Biochemist: How does a nanobody grip a surface where acidic side chains sit among prolines, glycines and scattered hydrophobic groups? That is the problem posed by this site, spread over strands and loops of the cupin type-2 domain-containing protein from Peptidiphaga gingivicola.

The target is: MFPRGDRLPEGTFTGAAYLYPLEDNDLLNAGAVTFEPGARNNWHAHPVAQLLVVTAGEALCKEEGKPAVRVRTGESAYTPAGVRHWHGAVPDAEMTHVAVTLKGPDGPVEWGRPVTDEEYAQAAAEAV

The starting nanobody is: EVQLVESGGGLVQAGGSLRLSCVASGITIANDAMAWYRQPPGNERDWVATILGDDTFYADSVKGRFTVSRDNAKNTLYLQMNSLEPEDTATYYCWDDSRWIWGQGTLVTVSS

The predicted pose of the binder on its target:
Amino acid sequence: MFPRGDRLPEGTFTGAAYLYPLEDNDLLNAGAVTFEPGARNNWHAHPVAQLLVVTAGEALCKEEGKPAVRVRTGESAYTPAGVRHWHGAVPDAEMTHVAVTLKGPDGPVEWGRPVTDEEYAQAAAEAV
Amino acid sequence: EVQLVESGGGLVQAGGSLRLSCVASGITIANDAMAWYRQPPGNERDWVATILGDDTFYADSVKGRFTVSRDNAKNTLYLQMNSLEPEDTATYYCWDDSRWIWGQGTLVTVSS
Repeated sequence: MFPRGDRLPEGTFTGAAYLYPLEDNDLLNAGAVTFEPGARNNWHAHPVAQLLVVTAGEALCKEEGKPAVRVRTGESAYTPAGVRHWHGAVPDAEMTHVAVTLKGPDGPVEWGRPVTDEEYAQAAAEAV
Repeated sequence: EVQLVESGGGLVQAGGSLRLSCVASGITIANDAMAWYRQPPGNERDWVATILGDDTFYADSVKGRFTVSRDNAKNTLYLQMNSLEPEDTATYYCWDDSRWIWGQGTLVTVSS
């Protein structure tokens, strides 16, 4: 559906992920992000909000303090302002989602630490 | 207006050194994940290095030779490139990974 785009940098992702840009303006940015199997971003929060729409494969999405969930092709996940979370591909398949991130005065992302293999495995085991 | 502007590129002999700068305007990069990429002539753009907080990460091809750093007071990202090889010839780009913004690029040519 989308070109793979440029590889996103190591340090904010574990495993390989790629960005194909779609939109950037004063209100939001949007891109198609493709994750190789098992790849995921660090824990992070957005100062406003983010909408993810899965366009291929299956995602794992984890908010701090809640069970991980699976988000399948054609489904979406919405993350409110300030909620610490991460997302990525399931262990055995590539995943692509469109990410729409609303902009705020302090920027779109507060990056935290990497998701450990243990945390990832727990999320994969518990997600429904 | 938000911009990332790279500078410090040029022609250098193999074995030489260069320091690249990326000055941000319209945004403050102190808390952002920042990265350097390079695009060799006729090739795709490749990741080179990342800085996030105090942590730094490097592509295998540049480990031990390149150092990424930043000066938050100057709102500037740096790439110190030592022991340059002809294979390091590329346009180098600054990338703000927190905001998904590219710089305009600065050309580095390493002659043998």

Structural biologist: The structures and every shift in binding are computed predictions, unconfirmed by measurement. Numbering runs sequentially along each chain, without an antibody scheme. Each variant is compared with the template, the best design so far.

Biochemist: In the binder's CDR3, R99 lies against target P108 and hydrogen-bonds through its backbone to target N29. Would you call R99A a stronger or weaker binder?

Structural biologist: Neither; predicted binding is comparable, so the template stays. A99 only grazes target D24, while binder D97 trades target P9 and T12 for a hydrogen bond to W111, and binder W100 adds target P21 and A30. These rearrangements may offset the loss.

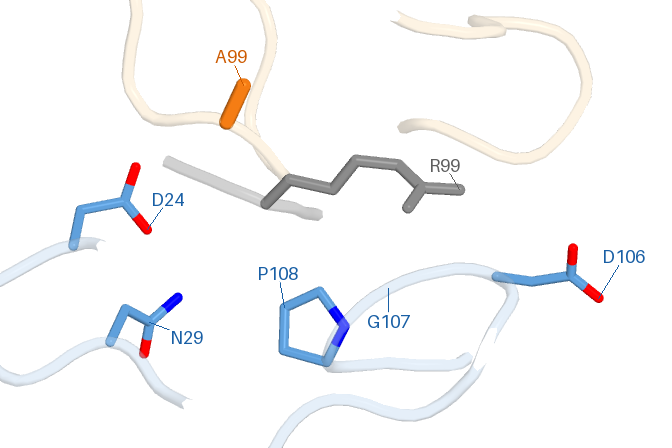
R99A near target D24, N29 and P108, with the old side chain gray, the new one orange and target residues blue. Only one of the repeated predictions is pictured each time, with dashes for its possible hydrogen bonds; the discussion ignores those that don't recur across predictions.

Biochemist: Its neighbour S98 only brushes target P108, V109 and W111. Does S98E favour binding or disfavour it?

Structural biologist: The prediction disfavours it. E98 settles against target V109, but binder D97 loses its hydrogen bond to target T12, and binder R99 leaves target P108. The larger, charged side chain may disturb the loop.

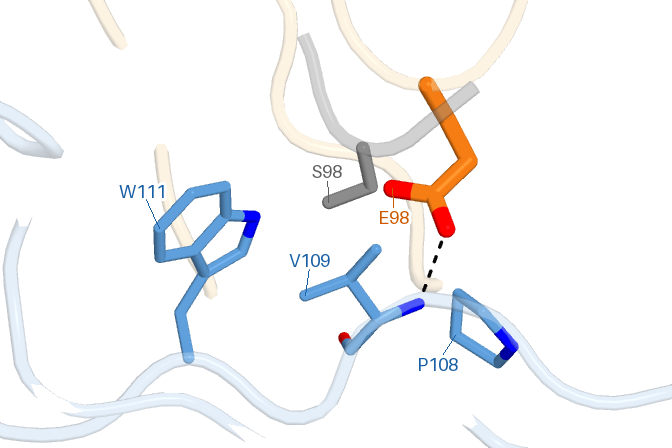
S98E beside target P108, V109 and W111.

Biochemist: In CDR2, L52 rests on target W111. Gain, loss or no change from L52K?

Structural biologist: A predicted loss, although K52 keeps that contact and adds hydrogen bonds to the backbone of target G11 and G112. Those bonds may not repay the cost of stripping water from a charged amine.

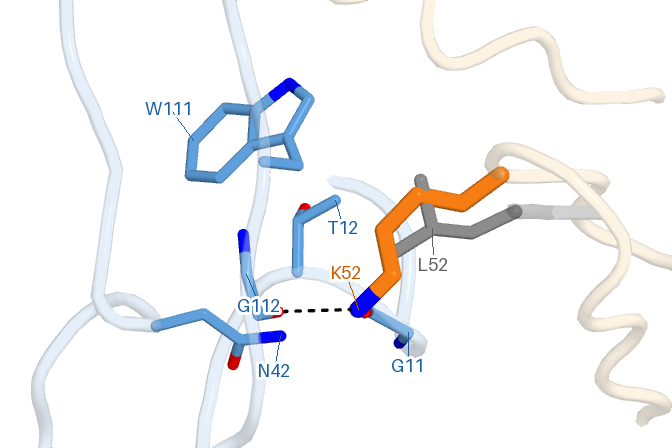
L52K with target G11, W111 and G112.

Biochemist: Back in CDR3, D97 touches target P9 and hydrogen-bonds to T12. What does D97E do to affinity?

Structural biologist: It raises predicted affinity, and this variant becomes the template. E97 lies against target P9, T12 and W111 without that hydrogen bond, and binder A33 also meets W111. The extra methylene probably lets the side chain fit more closely while keeping its charge.

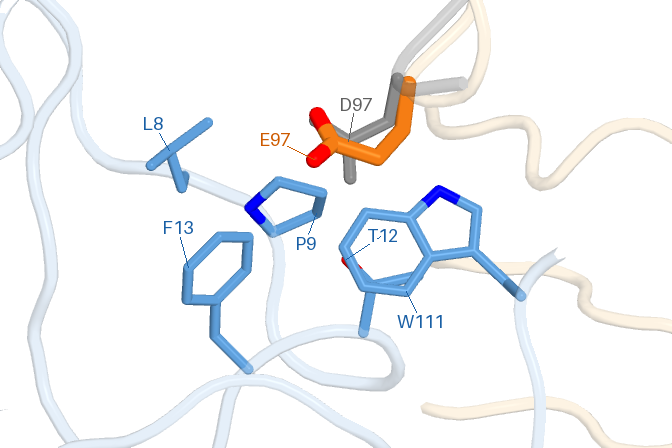
D97E among target P9, T12 and W111.

Biochemist: In this template, CDR2's F57 covers target G11. Would F57M bind more strongly or more weakly?

Structural biologist: More weakly, by prediction. M57 reaches both target E10 and G11, but a flexible chain may be a poor substitute for a flat ring over glycine's exposed backbone.

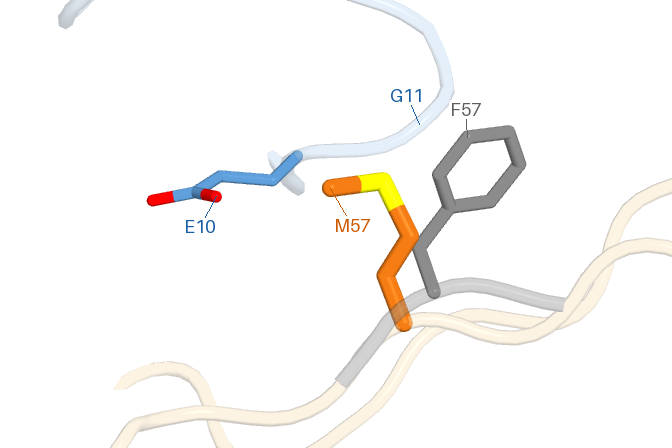
F57M beside target E10 and G11.

Biochemist: Does F57R, putting a positive charge at that G11 contact, help binding or hinder it?

Structural biologist: It is expected to hinder it. R57 contacts target E10 and G11 but forms no salt bridge with the glutamate, so its charge seems to earn little in return for the lost ring.

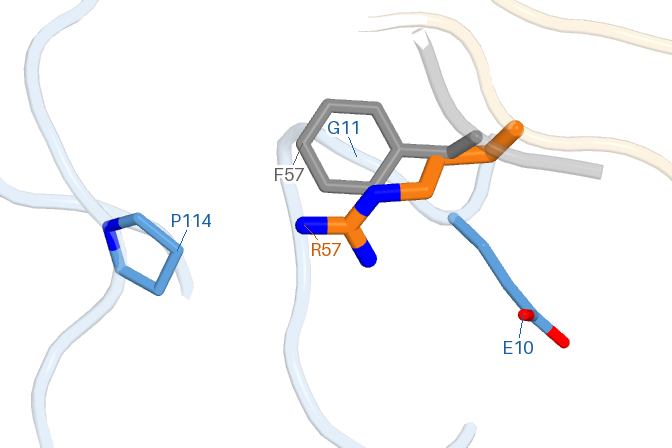
R57 replacing F57 near target E10, G11 and P114.

Biochemist: T50, also in CDR2, hydrogen-bonds to the backbone of target E10. Is T50I a gain, a loss or neither?

Structural biologist: Neither, as computed, so threonine stays. I50 gives up the bond and leans on target P9. Elsewhere, binder D46 gains a salt bridge to target R7, and binder A33 leaves target W111. The gains and losses plausibly cancel.

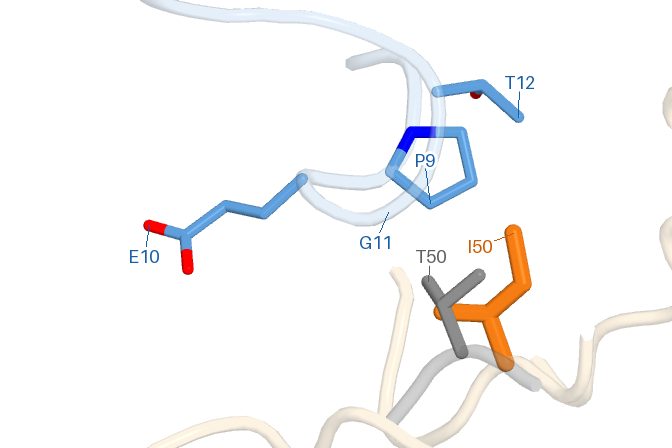
T50I along target P9, E10, G11 and T12.

Biochemist: What happens to affinity when F57S puts a small polar group where the ring meets target G11?

Structural biologist: Modelled affinity falls. S57 scarcely reaches target E10 and G11, so serine is probably too short to cover this stretch of loop.

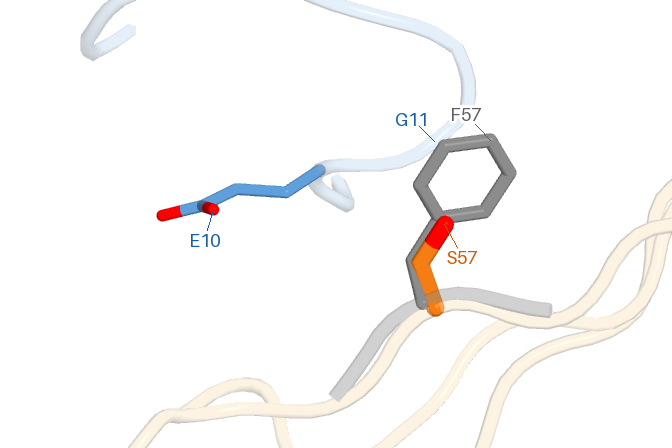
F57S near target E10 and G11.

Biochemist: F57L keeps a hydrophobic side chain at the same G11 contact. Stronger or weaker?

Structural biologist: Weaker, in the prediction. L57 touches target E10 and G11, and binder D32 picks up target P108. Hydrophobicity alone appears insufficient here, which again suggests that the ring's shape matters.

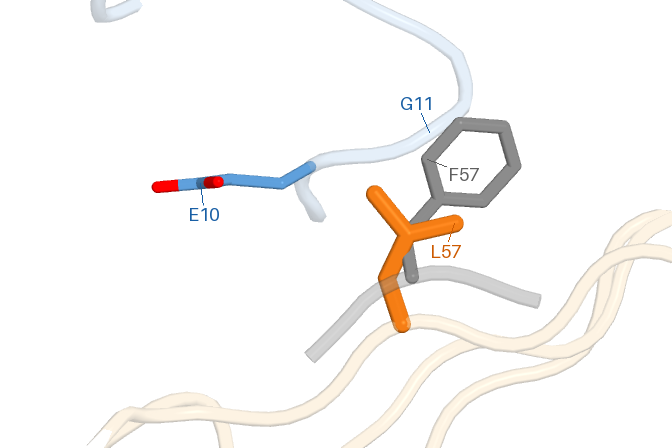
F57L with target E10 and G11.

Biochemist: T50Y replaces the threonine bonded to target E10's backbone with an aromatic residue. Does that favour binding or disfavour it?

Structural biologist: It favours predicted binding, and joins D97E in the template. Y50 lies against target P9 and G11. Binder D46 forms a salt bridge with target R7, which binder W47 also meets, and binder W95 reaches target L8. Meanwhile binder E97 leaves target P9 and T12, and binder A33 leaves target W111. Aromatic faces often suit proline and glycine, which may explain the net benefit.

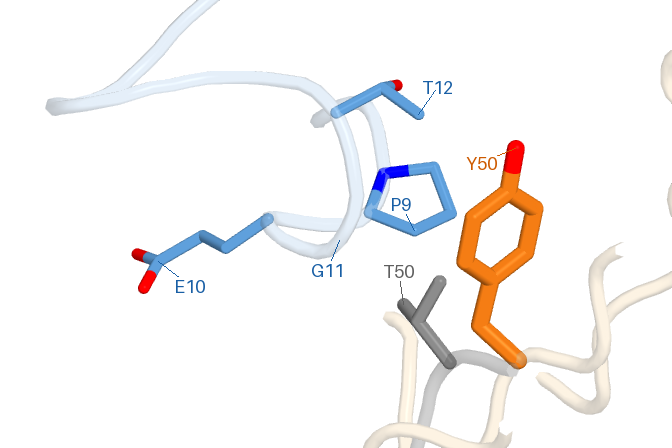
T50Y beside target P9, E10, G11 and T12.

Biochemist: CDR3's W100 now spans target L19, P21, D24, N29, A30 and G31. Gain, loss or no change from W100L?

Structural biologist: A large predicted loss. The variant has no reliable placement on the target, so its contacts can't be read. Leucine presumably covers too little of the strand surface beneath the indole.

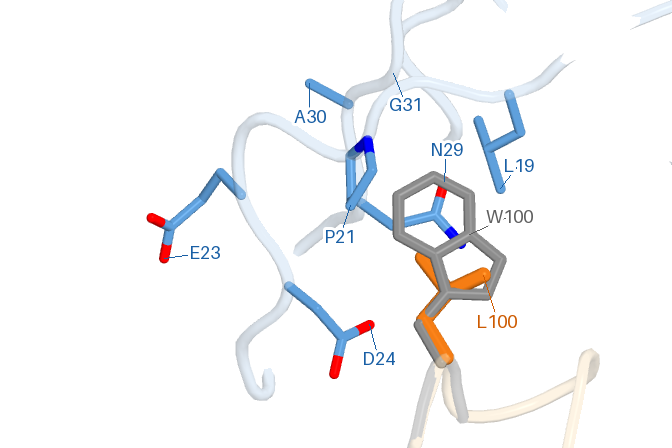
W100L laid onto the earlier design's pose, with target L19, P21, D24 and N29.

Biochemist: What does W100M, offering that same patch a long, flexible side chain, do to affinity?

Structural biologist: It sharply lowers computed affinity. M100 retains target L19, P21 and N29 but loses D24, A30 and G31. A narrow chain apparently cannot replace the breadth of fused rings.

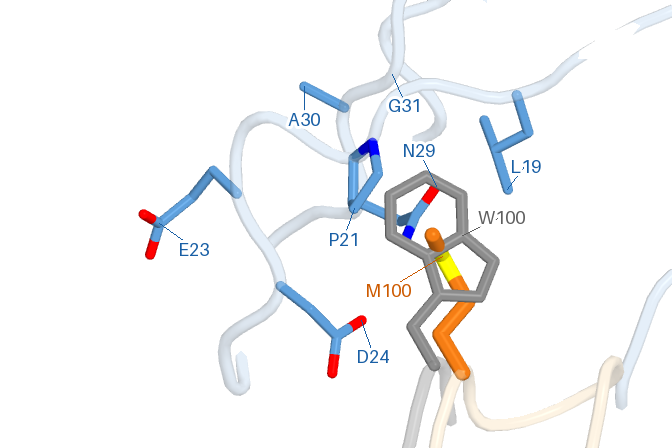
W100M among target L19, P21, N29, A30 and G31.

Biochemist: Binder Y50 sits on target P9 and G11. Would Y50W make a stronger or weaker binder?

Structural biologist: Much weaker, as modelled. W50 keeps both and adds target T12, which binder E97 also regains, while binder W100 loses target P21. The bigger ring may shift the binder, though the contacts don't explain so large a drop.

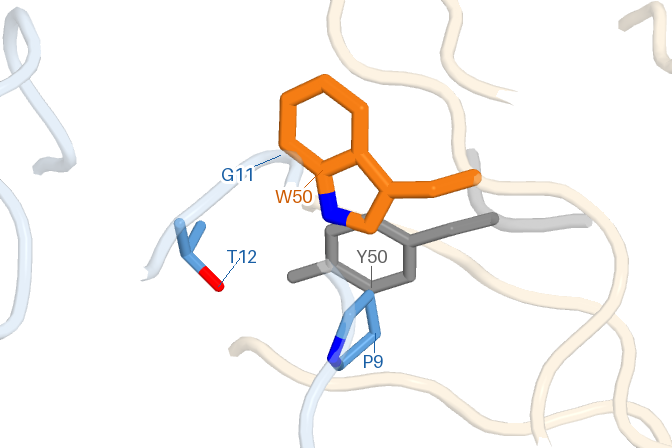
Y50W beside target P9, G11 and T12.

Biochemist: F57Y adds a hydroxyl to the ring over target G11. Favourable or unfavourable?

Structural biologist: Neither, it seems from the prediction, and the template keeps F57. Y57 still covers G11, supporting the idea that the aromatic ring does the work and the hydroxyl adds little.

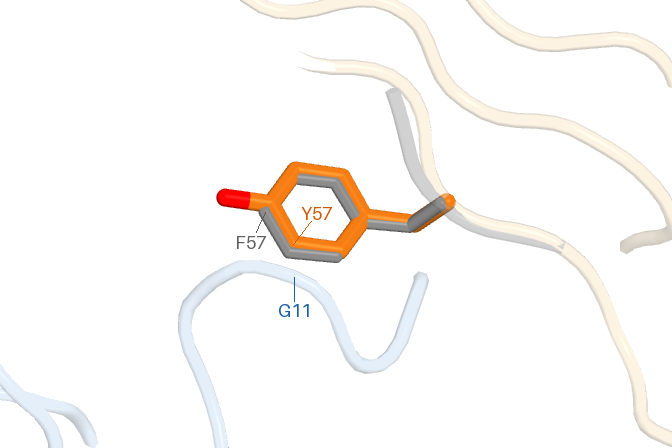
F57Y next to target G11.

Biochemist: W100V puts a short, branched residue where the indole spans the target's L19 and N29 patch. Gain, loss or no change?

Structural biologist: A large loss is predicted. V100 keeps only target D24, probably because valine cannot reach across to the strands.

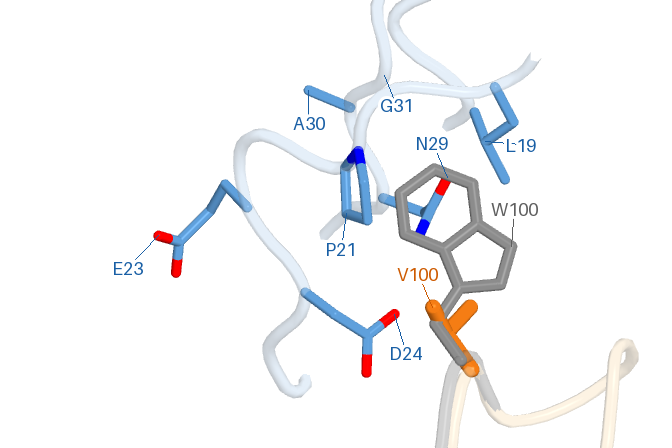
W100V with target L19, P21, D24 and N29.

Biochemist: L52G removes the side chain resting on target W111. How does affinity respond?

Structural biologist: Predicted affinity drops steeply, and no trustworthy bound arrangement emerges. Losing the hydrophobic contact is a likely cause, although glycine may also loosen CDR2.

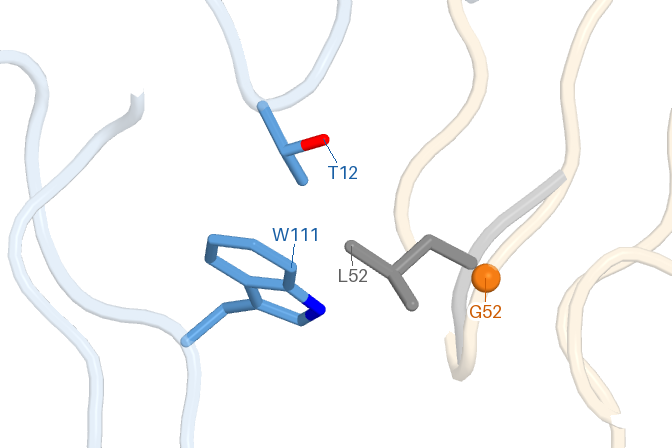
L52G laid onto the earlier design's pose, with target T12 and W111.

Biochemist: Y50N swaps the ring on target P9 and G11 for a small amide. Stronger or weaker?

Structural biologist: Far weaker, by prediction. N50 holds P9 but not G11. Binder E97 regains target P9 and T12, yet binder D46 loses its salt bridge to target R7, and binder W100 loses target P21. Tyrosine's size may seat the binder in a way that neither smaller nor larger residues match.

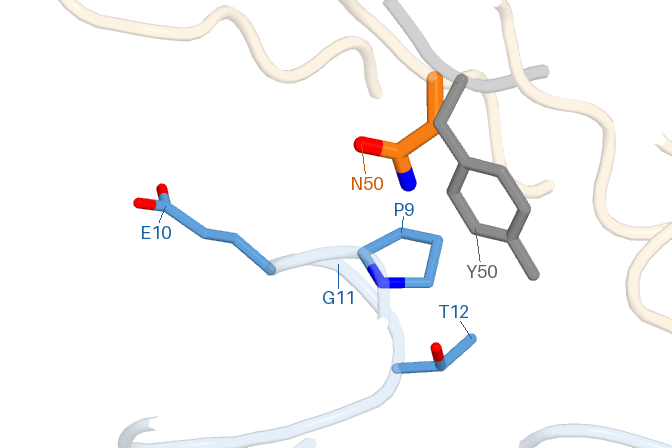
Y50N along target P9, E10, G11 and T12.

Biochemist: W100's patch includes polar target D24 and N29 as well as L19 and P21. Does W100Q favour binding or disfavour it?

Structural biologist: It disfavours predicted binding. The nanobody adopts a different pose, with Q100 touching only target L19. The drop is smaller than for the other replacements here, but given the altered pose, that is poor evidence that glutamine suits the original patch.

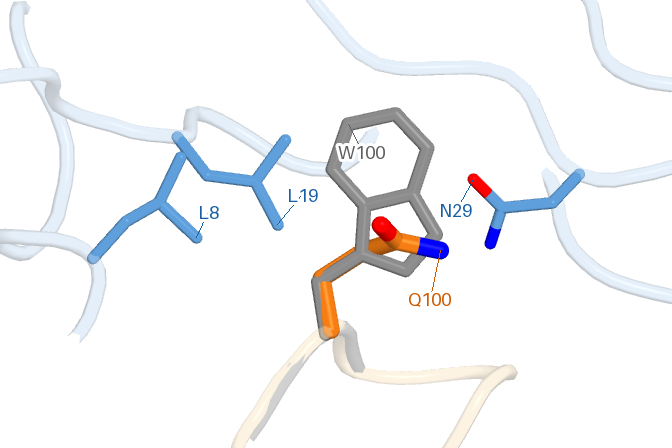
W100Q with the old binder laid onto the new pose, near target L8, L19 and N29.

Biochemist: Which design comes out best overall?

Structural biologist: The one carrying D97E and T50Y. It is predicted to bind far better than the starting nanobody, and its interface is modelled with confidence.

Its sequence is: EVQLVESGGGLVQAGGSLRLSCVASGITIANDAMAWYRQPPGNERDWVAYILGDDTFYADSVKGRFTVSRDNAKNTLYLQMNSLEPEDTATYYCWDESRWIWGQGTLVTVSS

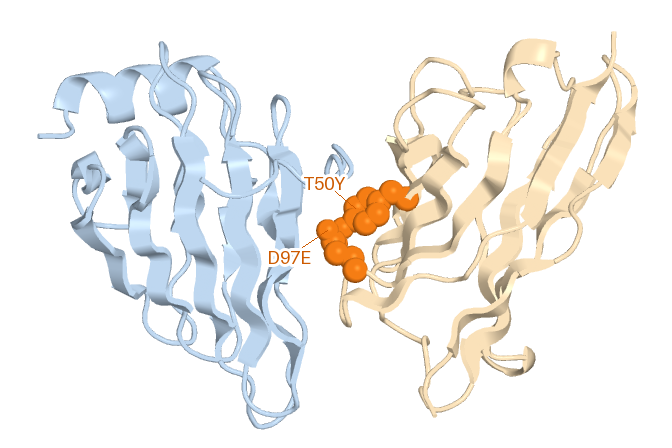
The whole final complex, with the target pale blue, the binder pale orange and the D97E and T50Y side chains as orange spheres.

Biochemist: So what does this target want from a binder?

Structural biologist: The predictions favour aromatic rings of suitable size over its prolines and glycines. On the binder, that means tryptophan at 100 across the target's L19, P21 and N29 to G31, tyrosine at 50 on target P9 and G11, and phenylalanine or tyrosine at 57 over G11. They also favour leucine at 52 against target W111. Glutamate is preferred to aspartate at 97, though that comparison precedes Y50, and E97 is not a main contact in the final complex.

The binder's framework contributes too, although no variant tests it. R45 and D46 form salt bridges with target D6 and R7 respectively, Y37 hydrogen-bonds to the backbone of target R7, and the binder's W47 and W102, along with W95 in CDR3, line that same target loop.

Binder position 99 tolerates alanine. The predictions argue against non-aromatic residues at 57, smaller ones at 100, tryptophan or asparagine at 50, lysine or glycine at 52, and glutamate at 98. Extra contacts or hydrogen bonds alone do not ensure better predicted binding; what seems to count is a side chain whose shape matches the surface beneath it.